Designing a nanobody against a bacterial stress responsive alpha-beta barrel domain protein

The target is a stress responsive alpha-beta barrel domain protein from bacteria. Its sequence is: MFVHTVFFWLKHPENQADRDALRAGLESLKGINDITTAYIGVPADTRRPVIDHSYDFSLTFVFGDKDAHDRYQIHPVHLEFVSECSHLWERVQVYDAVS

The binder is a 121-residue nanobody, which starts as: QVQLQESGGGLVQAGGSLRLSCAASGRTSHIHATGWFRQAPGKEREFVAAISLDSSLTNYADSVKGRFTISRDNAKNTVYLQMNSLKPEDTAVYYCAASADDSFNFILLYWGQGTQVTVSS

Here is the predicted structure of the unmutated complex.
């Protein structure tokens, strides 16, 4: 399996319209067929020194393999998401894992 | 920063061919995908084709499959769109777009200025 995890930091985290736009964009990605499991989230209410709760949204997508992930990366829905939403965030952080 | 420059557009008769080029400059080592979109007057922009620069996988809109071919020349930092068997409905401004991440953890889509393709019947 290939697990693609992304954390997003908004430029204006208190702007509800921006939050709604990013959430809608992230949810639209779930329709891409190569994704076998999908979670869109926000920081949980946990507070220990090791927990980074500074992000605004998280995305975890599971793919069957790296080829499925690479097809996702050039999928038109994904490219349009980046085009429409990248102005909303100031930072992203990606972790890709295999099992 | 990535800058994209399209070239190769023009006027062509139906059934003809054109090759579009998208030359990238700047921080090109962080580009992982390049694609083409098009927009006809009064219509929404639509996806045409994309290529992964990491894996060479390609994707095409159904309307262009079998007629258009996307390819790359890494030495020139250039992606090409070979357009064969052109139809009047292919008439549009064609935009190159590149998906890249930079060293500050930004994921961005960069756009070129567009090149006009006009297919006469």
């Amino acid at each position: 399996m290939f697990v693609h995890t992304v954390f997003f930091w908004l430029k204006h985290p208190e702007n509800q319209a921006d939050r709604d736009a990013l959430r809608a964009g992230l949810e639209s990605l779930k329709g891409i067929n190569d994704i076998t499991t999908a979670y869109i989230g926000v920081p949980a209410d946990t507070r220990r020194p090791v927990i980074d709760h500074s992000y605004d949204f998280s995305l975890t997508f599971v793919f069957g393999d790296k080829d499925a992930h690479d097809r996702y990366q050039i999928h038109p829905v994904h490219l349009e998401f980046v085009s429409e939403c990248s102005h909303l965030w100031e930072r992203v952080q990606v972790y890709d894992a295999v099992s | 920063q990535v800058q994209l420059q399209e070239s190769g557009g023009g006027l062509v008769q139906a059934g003809g061919s054109l090759r579009l080029s998208c030359a990238a400059s700047g921080r090109t080592s962080h580009i992982h995908a390049t694609g083409w979109f098009r927009q006809a007057p009064g219509k929404e922009r639509e996806f045409v084709a994309a290529i992964s620069l990491d894996s060479s996988l390609t994707n095409y809109a159904d309307s262009v499959k079998g007629r258009f071919t996307i390819s790359r020349d890494n030495a020139k930092n250039t992606v090409y769109l070979q357009m064969n068997s052109l139809k009047p409905e292919d008439t549009a401004v064609y935009y190159c777009a590149a998906s890249a991440d930079d060293s500050f953890n930004f994921i961005l889509l960069y756009w070129g200025q567009g090149t006009q393709v006009t297919v006469s019947s």

Numbering is sequential along each chain, with no antibody scheme. The target site runs from a charged helical patch (Asp67, Asp70, Arg71), across a largely hydrophobic stretch (Ile74, Pro76, Leu79, Val82), to Trp89 and a strand (Glu90, Arg91, Val92). The binder's CDR2 loop meets the charged patch, its framework covers the middle, and CDR3 reaches the strand.

The structures here are computed rather than measured, so read every effect on binding as a prediction. Each design adds mutations to the best binder so far, called the working design.

1. Problem: Ser55Asp, Asn105Thr, Ile107Thr and Leu109Pro: keep or toss? Solution: Toss; predicted binding worsens sharply. Originally, Ile107 and Leu109 cover target Leu79, Val82 and Val92, and Ser55 lies against target Asp70. The mutant cannot be placed reliably, so lost hydrophobic contact and repulsion between aspartates are only possible causes.

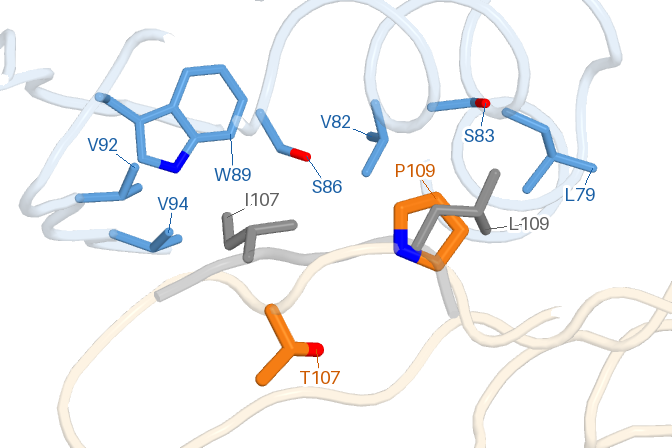
Leu109Pro and Ile107Thr (old side chains gray, new orange) with target Leu79, Val82 and Val92 (blue). The close-ups each come from a single predicted structure, whose polar contacts are dashed; only those that persist from model to model count as bonds in the text.

2. Problem: Should I prioritize Leu57Ser, Ser99Lys and Leu109Pro? Solution: No; predicted binding falls steeply. Leu57 normally rests on target Asp70 and Arg71, and Leu109 on target Leu79, Val82 and Ser83. Losing both leucines may remove too much packing, but no trustworthy bound model emerges.

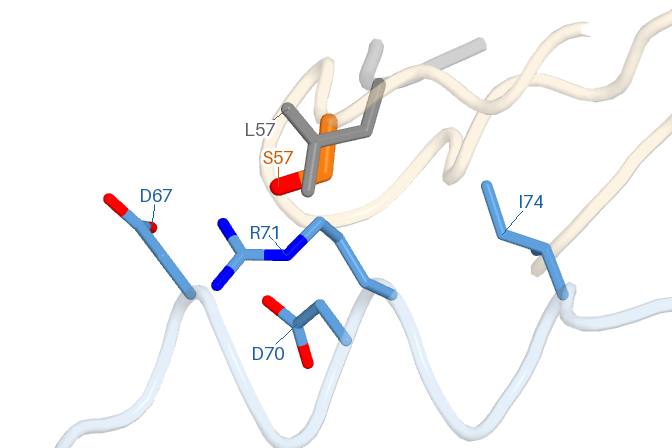
Leu57Ser with target Asp67, Asp70, Arg71 and Ile74.

3. Problem: With Ala33Pro, Asn59Tyr and Asn105Thr, does the binder become less sticky? Solution: Yes, it is predicted to be less sticky. Tyr59 extends beyond target Ile74 to His75 and Pro76, and hydrogen bonds to the target's Arg71 backbone. However, position 105 loses its backbone hydrogen bond with target Val92, and binder Arg45 its salt bridge with target Glu80, which may outweigh those gains.

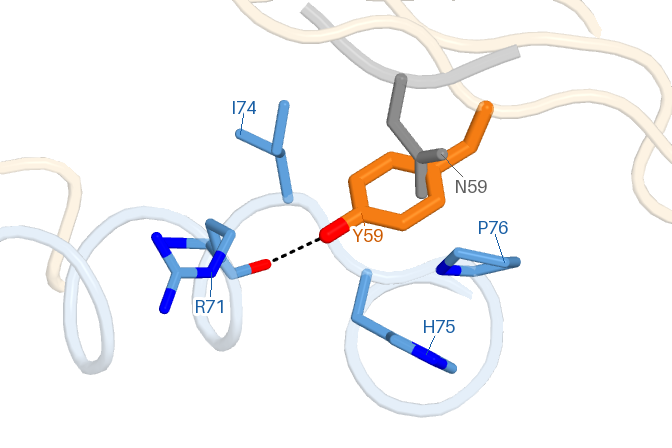
Asn59Tyr with target Arg71, Ile74, His75 and Pro76.

4. Problem: Ala50Ser, Thr58Val and Phe106Glu: keep or toss? Solution: Toss; modeled binding is far worse. Positions 50 and 58 start out merely grazing the target, while Phe106 lies on target Glu90 and Arg91. A glutamate might repel Glu90, though the mutant's placement is too uncertain to tell.

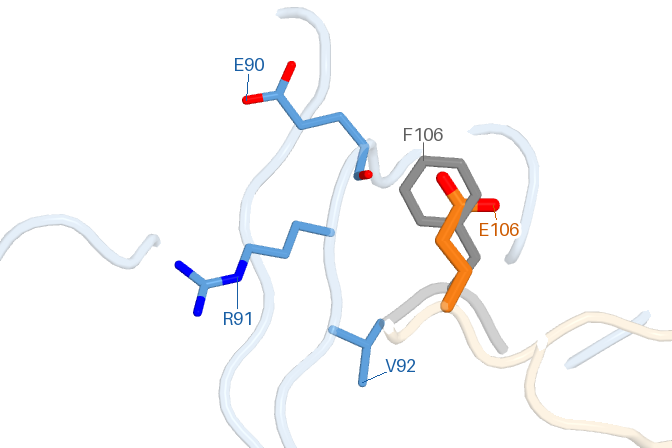
Phe106Glu with target Glu90, Arg91 and Val92.

5. Problem: Should I prioritize Ile107Pro when choosing binders to make? Solution: No; predicted binding falls. Proline keeps contact with target Val92 but trades target Val82 for Trp89, apparently a poor exchange in this version of the binder.

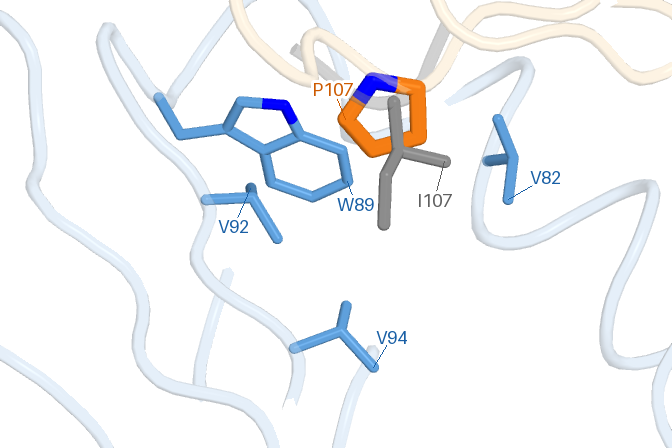
Ile107Pro with target Val82, Trp89 and Val92.

6. Problem: Does Ser56Arg make the binder less sticky? Solution: Yes, less sticky in the model. Serine has no lasting contact, whereas arginine forms a salt bridge with target Asp67. It also approaches target Lys66, and binder Asp54 nears target Asp70, so repulsion between like charges may exceed the benefit.

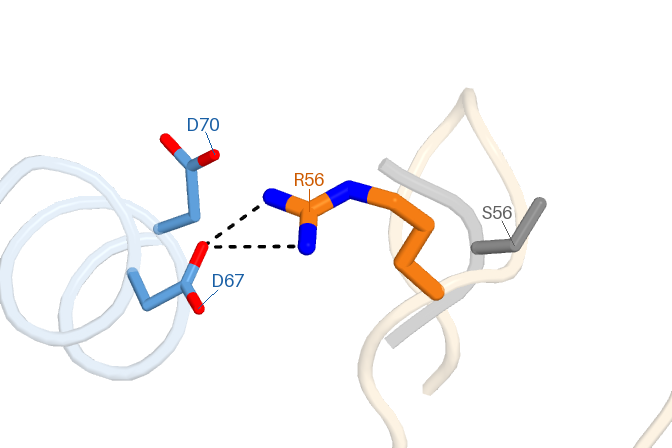
Ser56Arg with target Asp67 and Asp70.

7. Problem: Ser55Gly, Leu57His, Phe106Tyr and Leu108Pro: keep or toss? Solution: Toss; computed binding worsens. His57 adds contacts with target Asp67 and Ile74, but Gly55 lets go of target Asp70, and Tyr106 shifts from target Glu90 and Arg91 to Trp89. Position 108 stays peripheral. No single mutation can be blamed.

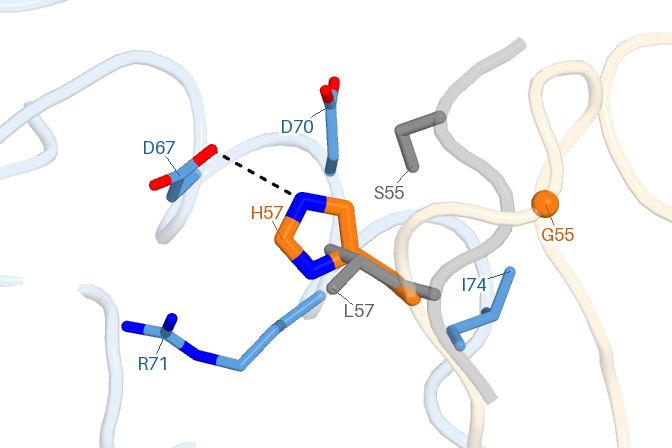
Leu57His and Ser55Gly with target Asp67, Asp70, Arg71 and Ile74.

8. Problem: Does Leu57Trp deserve priority? Solution: No; expected binding drops sharply. Leucine fits against target Asp70 and Arg71, while the tryptophan variant has no dependable placement. Its double ring is plausibly too bulky here.

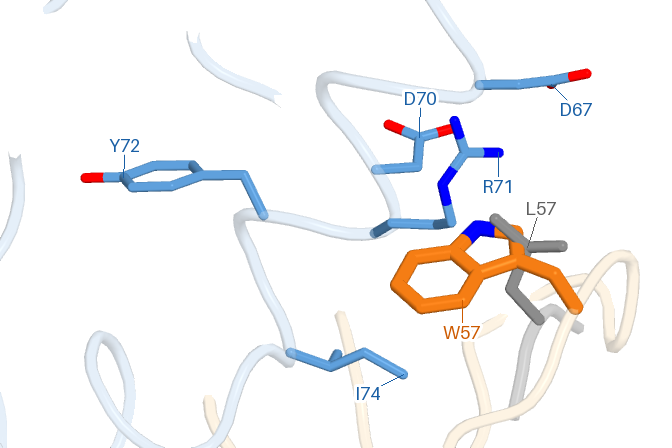
Leu57Trp with target Asp70, Arg71 and Ile74.

9. Problem: With Ala33Val, Phe106Pro and Ile107Pro, is the binder less sticky? Solution: No, it is predicted to be far stickier, and becomes the working design. Where alanine only brushes target Ile74, Val33 presses on both it and target Leu79. Pro106 exchanges target Glu90 for Trp89 and Val92 while retaining Arg91, and position 107 gains a backbone hydrogen bond to target Trp89. Adjacent prolines may stiffen CDR3 in a suitable shape. Since Ile107Pro alone does worse, at least one companion mutation matters.

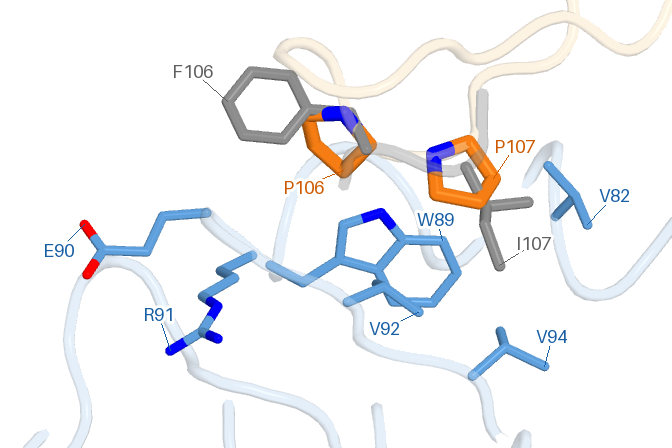
Ile107Pro and Phe106Pro with target Trp89, Glu90, Arg91 and Val92.

10. Problem: Val33Leu, Ala50Trp, Pro106Tyr and Leu108Ala: keep or toss? Solution: Toss; predicted binding is much worse, with no reliable complex. Positions 33 and 50 both face target Ile74 and Leu79, so enlarging both may crowd that patch. The proline against target Trp89 is also gone.

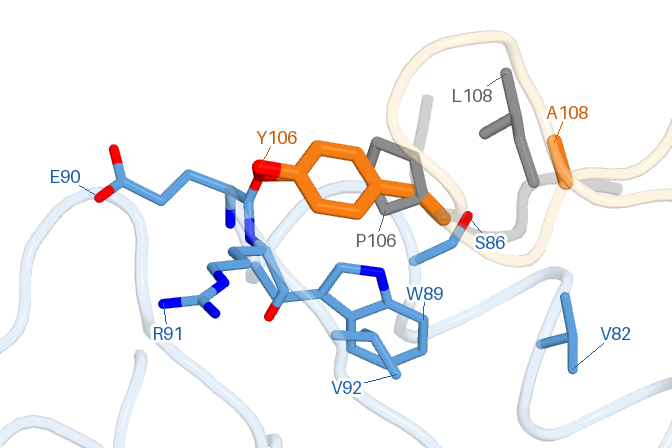
Pro106Tyr and Leu108Ala with target Val82, Ser86, Trp89 and Arg91.

11. Problem: Should I prioritize Leu108Arg? Solution: Yes; predicted binding rises, and the mutation joins the working design. Both side chains only skim target Val82 and Ser86, so the contacts do not explain the gain.

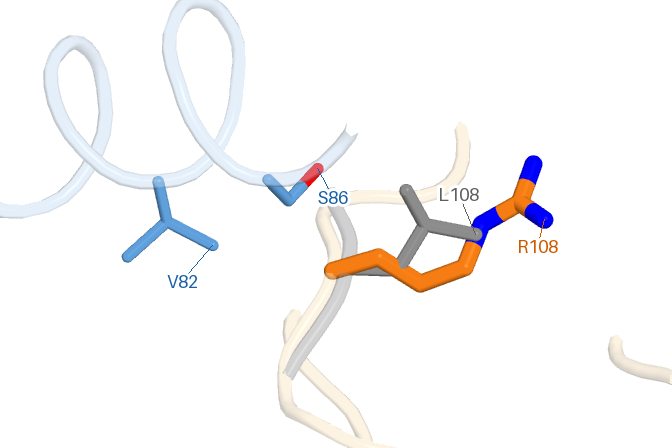
Leu108Arg with target Val82 and Ser86.

12. Problem: Do Thr58Tyr, Pro106Lys and Pro107Ile make the binder less sticky? Solution: Yes, far less sticky by prediction. Pro106 now touches target Trp89, Glu90 and Arg91, of which lysine retains only Glu90. Positions 58 and 107 keep their contacts, and binder Asn105 regains its backbone bond with target Val92. Lost packing or a looser loop may be responsible.

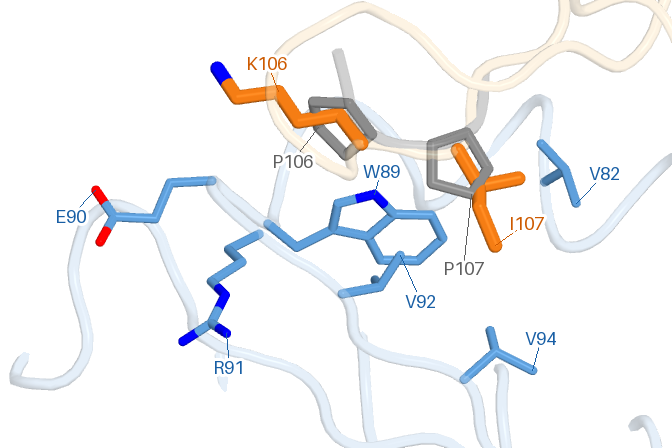
Pro107Ile and Pro106Lys with target Trp89, Glu90, Arg91 and Val92.

13. Problem: Pro106Trp, Pro107Val and Leu109Val: keep or toss? Solution: Toss; modeled binding worsens greatly. Despite its size, Trp106 hardly reaches target Trp89 and Glu90. Both valines settle on target Val82, giving up target Val92 and Leu79 respectively. This again suggests that the prolines help shape the loop.

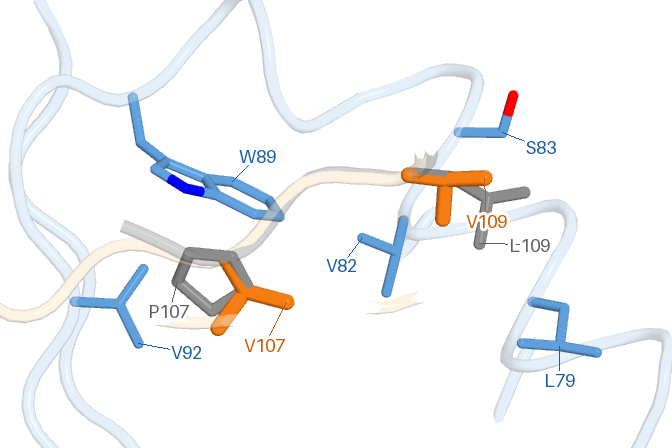
Leu109Val and Pro107Val with target Leu79, Val82, Trp89 and Val92.

14. Problem: Should Ser55Asn, Asn59Met, Arg108Ser and Leu109Pro get priority? Solution: No; computed binding falls. Asn55 gains a hydrogen bond to target Asp70, and Met59 adds target Arg71 and His75. Meanwhile, Pro109 trades target Leu79 for Val82, and binder Pro106 loses target Glu90. These shifts, or the removal of Arg108, may cost more than CDR2 gains.

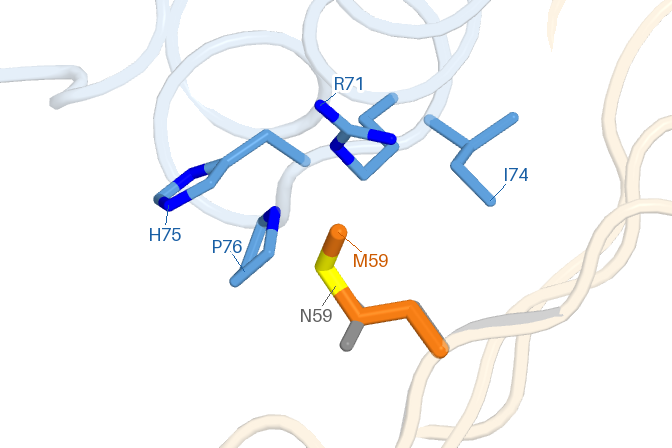
Asn59Met with target Arg71, Ile74, His75 and Pro76.

15. Problem: With Pro107Lys, Arg108Gln and Leu109Val, does stickiness decline? Solution: Yes, the predicted decline is large. Lys107 keeps the backbone bond to target Trp89 but moves from target Val92 to Val82, Val109 leaves target Leu79, and Gln108 remains marginal. That backbone bond is evidently insufficient by itself.

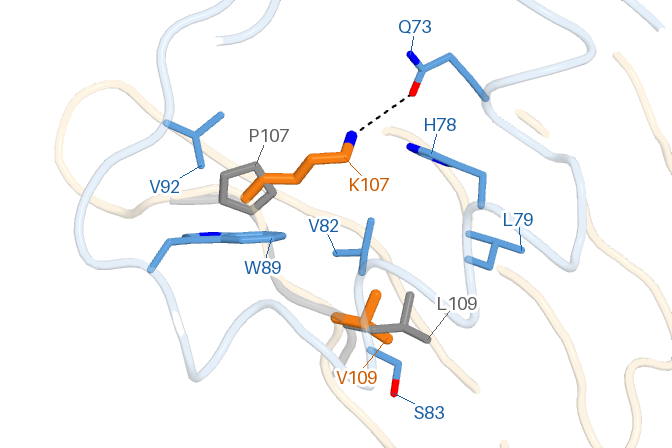
Pro107Lys and Leu109Val with target Leu79, Val82, Trp89 and Val92.

16. Problem: Ser56Arg, Leu57Ile, Ser99Leu and Ser103Glu: keep or toss? Solution: Keep; predicted binding improves, and all four enter the working design. None of the three serines has a steady contact. Now Arg56 forms a salt bridge with target Asp67 and Leu99 reaches target Val82, while Glu103 stays unengaged. Ile57 adds target Asp67 and Ile74. The extra packing may offset losses, including binder Trp111's hydrogen bond to target Ser83. Unlike in design 6, Arg56 shows no close approach to target Lys66, but its own contribution is not isolated.

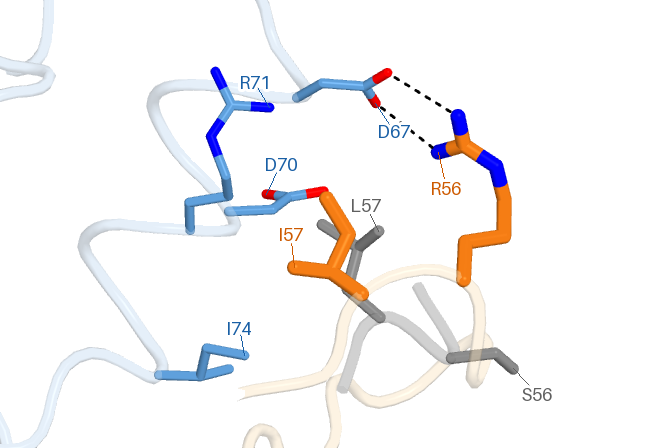
Leu57Ile and Ser56Arg with target Asp67, Asp70, Arg71 and Ile74.

17. Problem: Should I prioritize Leu99Phe? Solution: No particular reason; predicted binding is about the same, so leucine stays. The ring keeps target Val82 and adds target His78, and binder Leu109 gains packing, but binder Ile57 loses target Asp67. These changes may cancel.

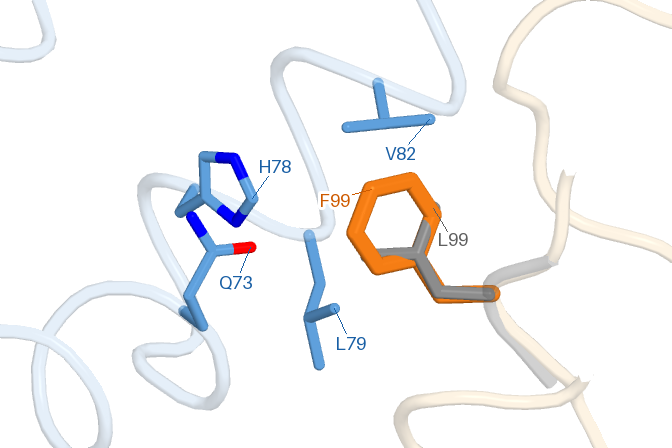
Leu99Phe with target His78, Leu79 and Val82.

18. Problem: Is the Asn59Lys variant less sticky? Solution: No, about equally sticky in the model, so asparagine stays. Lysine extends from target Ile74 to His75 and Pro76, yet the wider contact brings no apparent benefit.

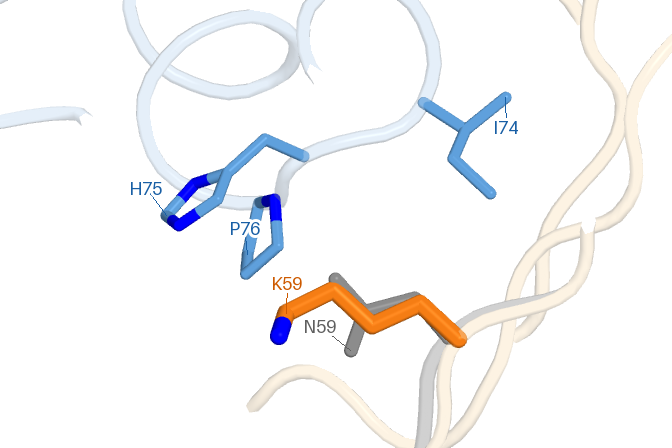
Asn59Lys with target Ile74, His75 and Pro76.

19. Problem: Leu99Met: keep or toss? Solution: Either; predicted binding is essentially unaffected, and the working design stands. Like phenylalanine, methionine touches target His78 and Val82, while binder Ile57 loses target Asp67. Position 99 seems to accept several hydrophobic shapes.

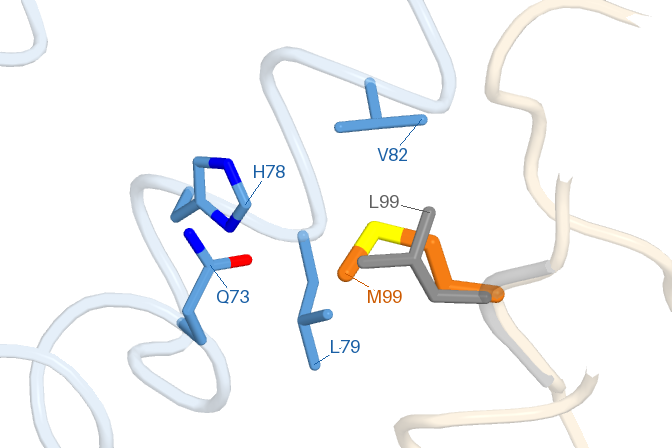
Leu99Met with target His78, Leu79 and Val82.

The best overall is design 16, predicted to bind far better than the start. It carries Ala33Val, Ser56Arg, Leu57Ile, Ser99Leu, Ser103Glu, Phe106Pro, Ile107Pro and Leu108Arg.

Its sequence is: QVQLQESGGGLVQAGGSLRLSCAASGRTSHIHVTGWFRQAPGKEREFVAAISLDSRITNYADSVKGRFTISRDNAKNTVYLQMNSLKPEDTAVYYCAALADDEFNPPRLYWGQGTQVTVSS

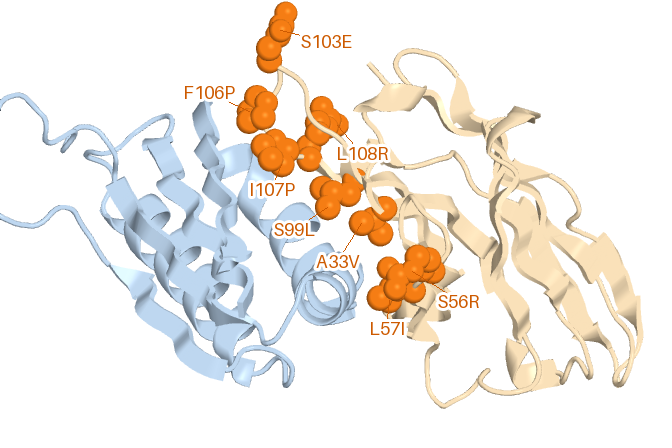
The final complex, with the target pale blue, the binder pale orange and side chains that differ from the start as orange spheres.

What does this target want from a binder? The predictions favor hydrophobic cover across the middle of the site: binder Val33 on target Ile74 and Leu79, framework Phe37 and Phe47 on target Leu79 and Pro76, and leucine, methionine or phenylalanine at binder position 99 on target Val82. Against target Trp89 and the adjoining strand, they favor binder prolines at 106 and 107, introduced together with Val33. At the charged patch, they favor binder Ile57 with Arg56 paired to target Asp67, as part of a group of mutations. Arginine is preferred to leucine at binder position 108 for unclear reasons, while position 59 accepts asparagine or lysine.

The predictions argue against tryptophan at binder position 57, and against Ser56Arg or Ile107Pro alone in the starting binder. Every design that breaks the proline pair or replaces binder Leu109 also fares worse, though always with several mutations at once. An added contact or salt bridge is best judged alongside what its neighbors lose.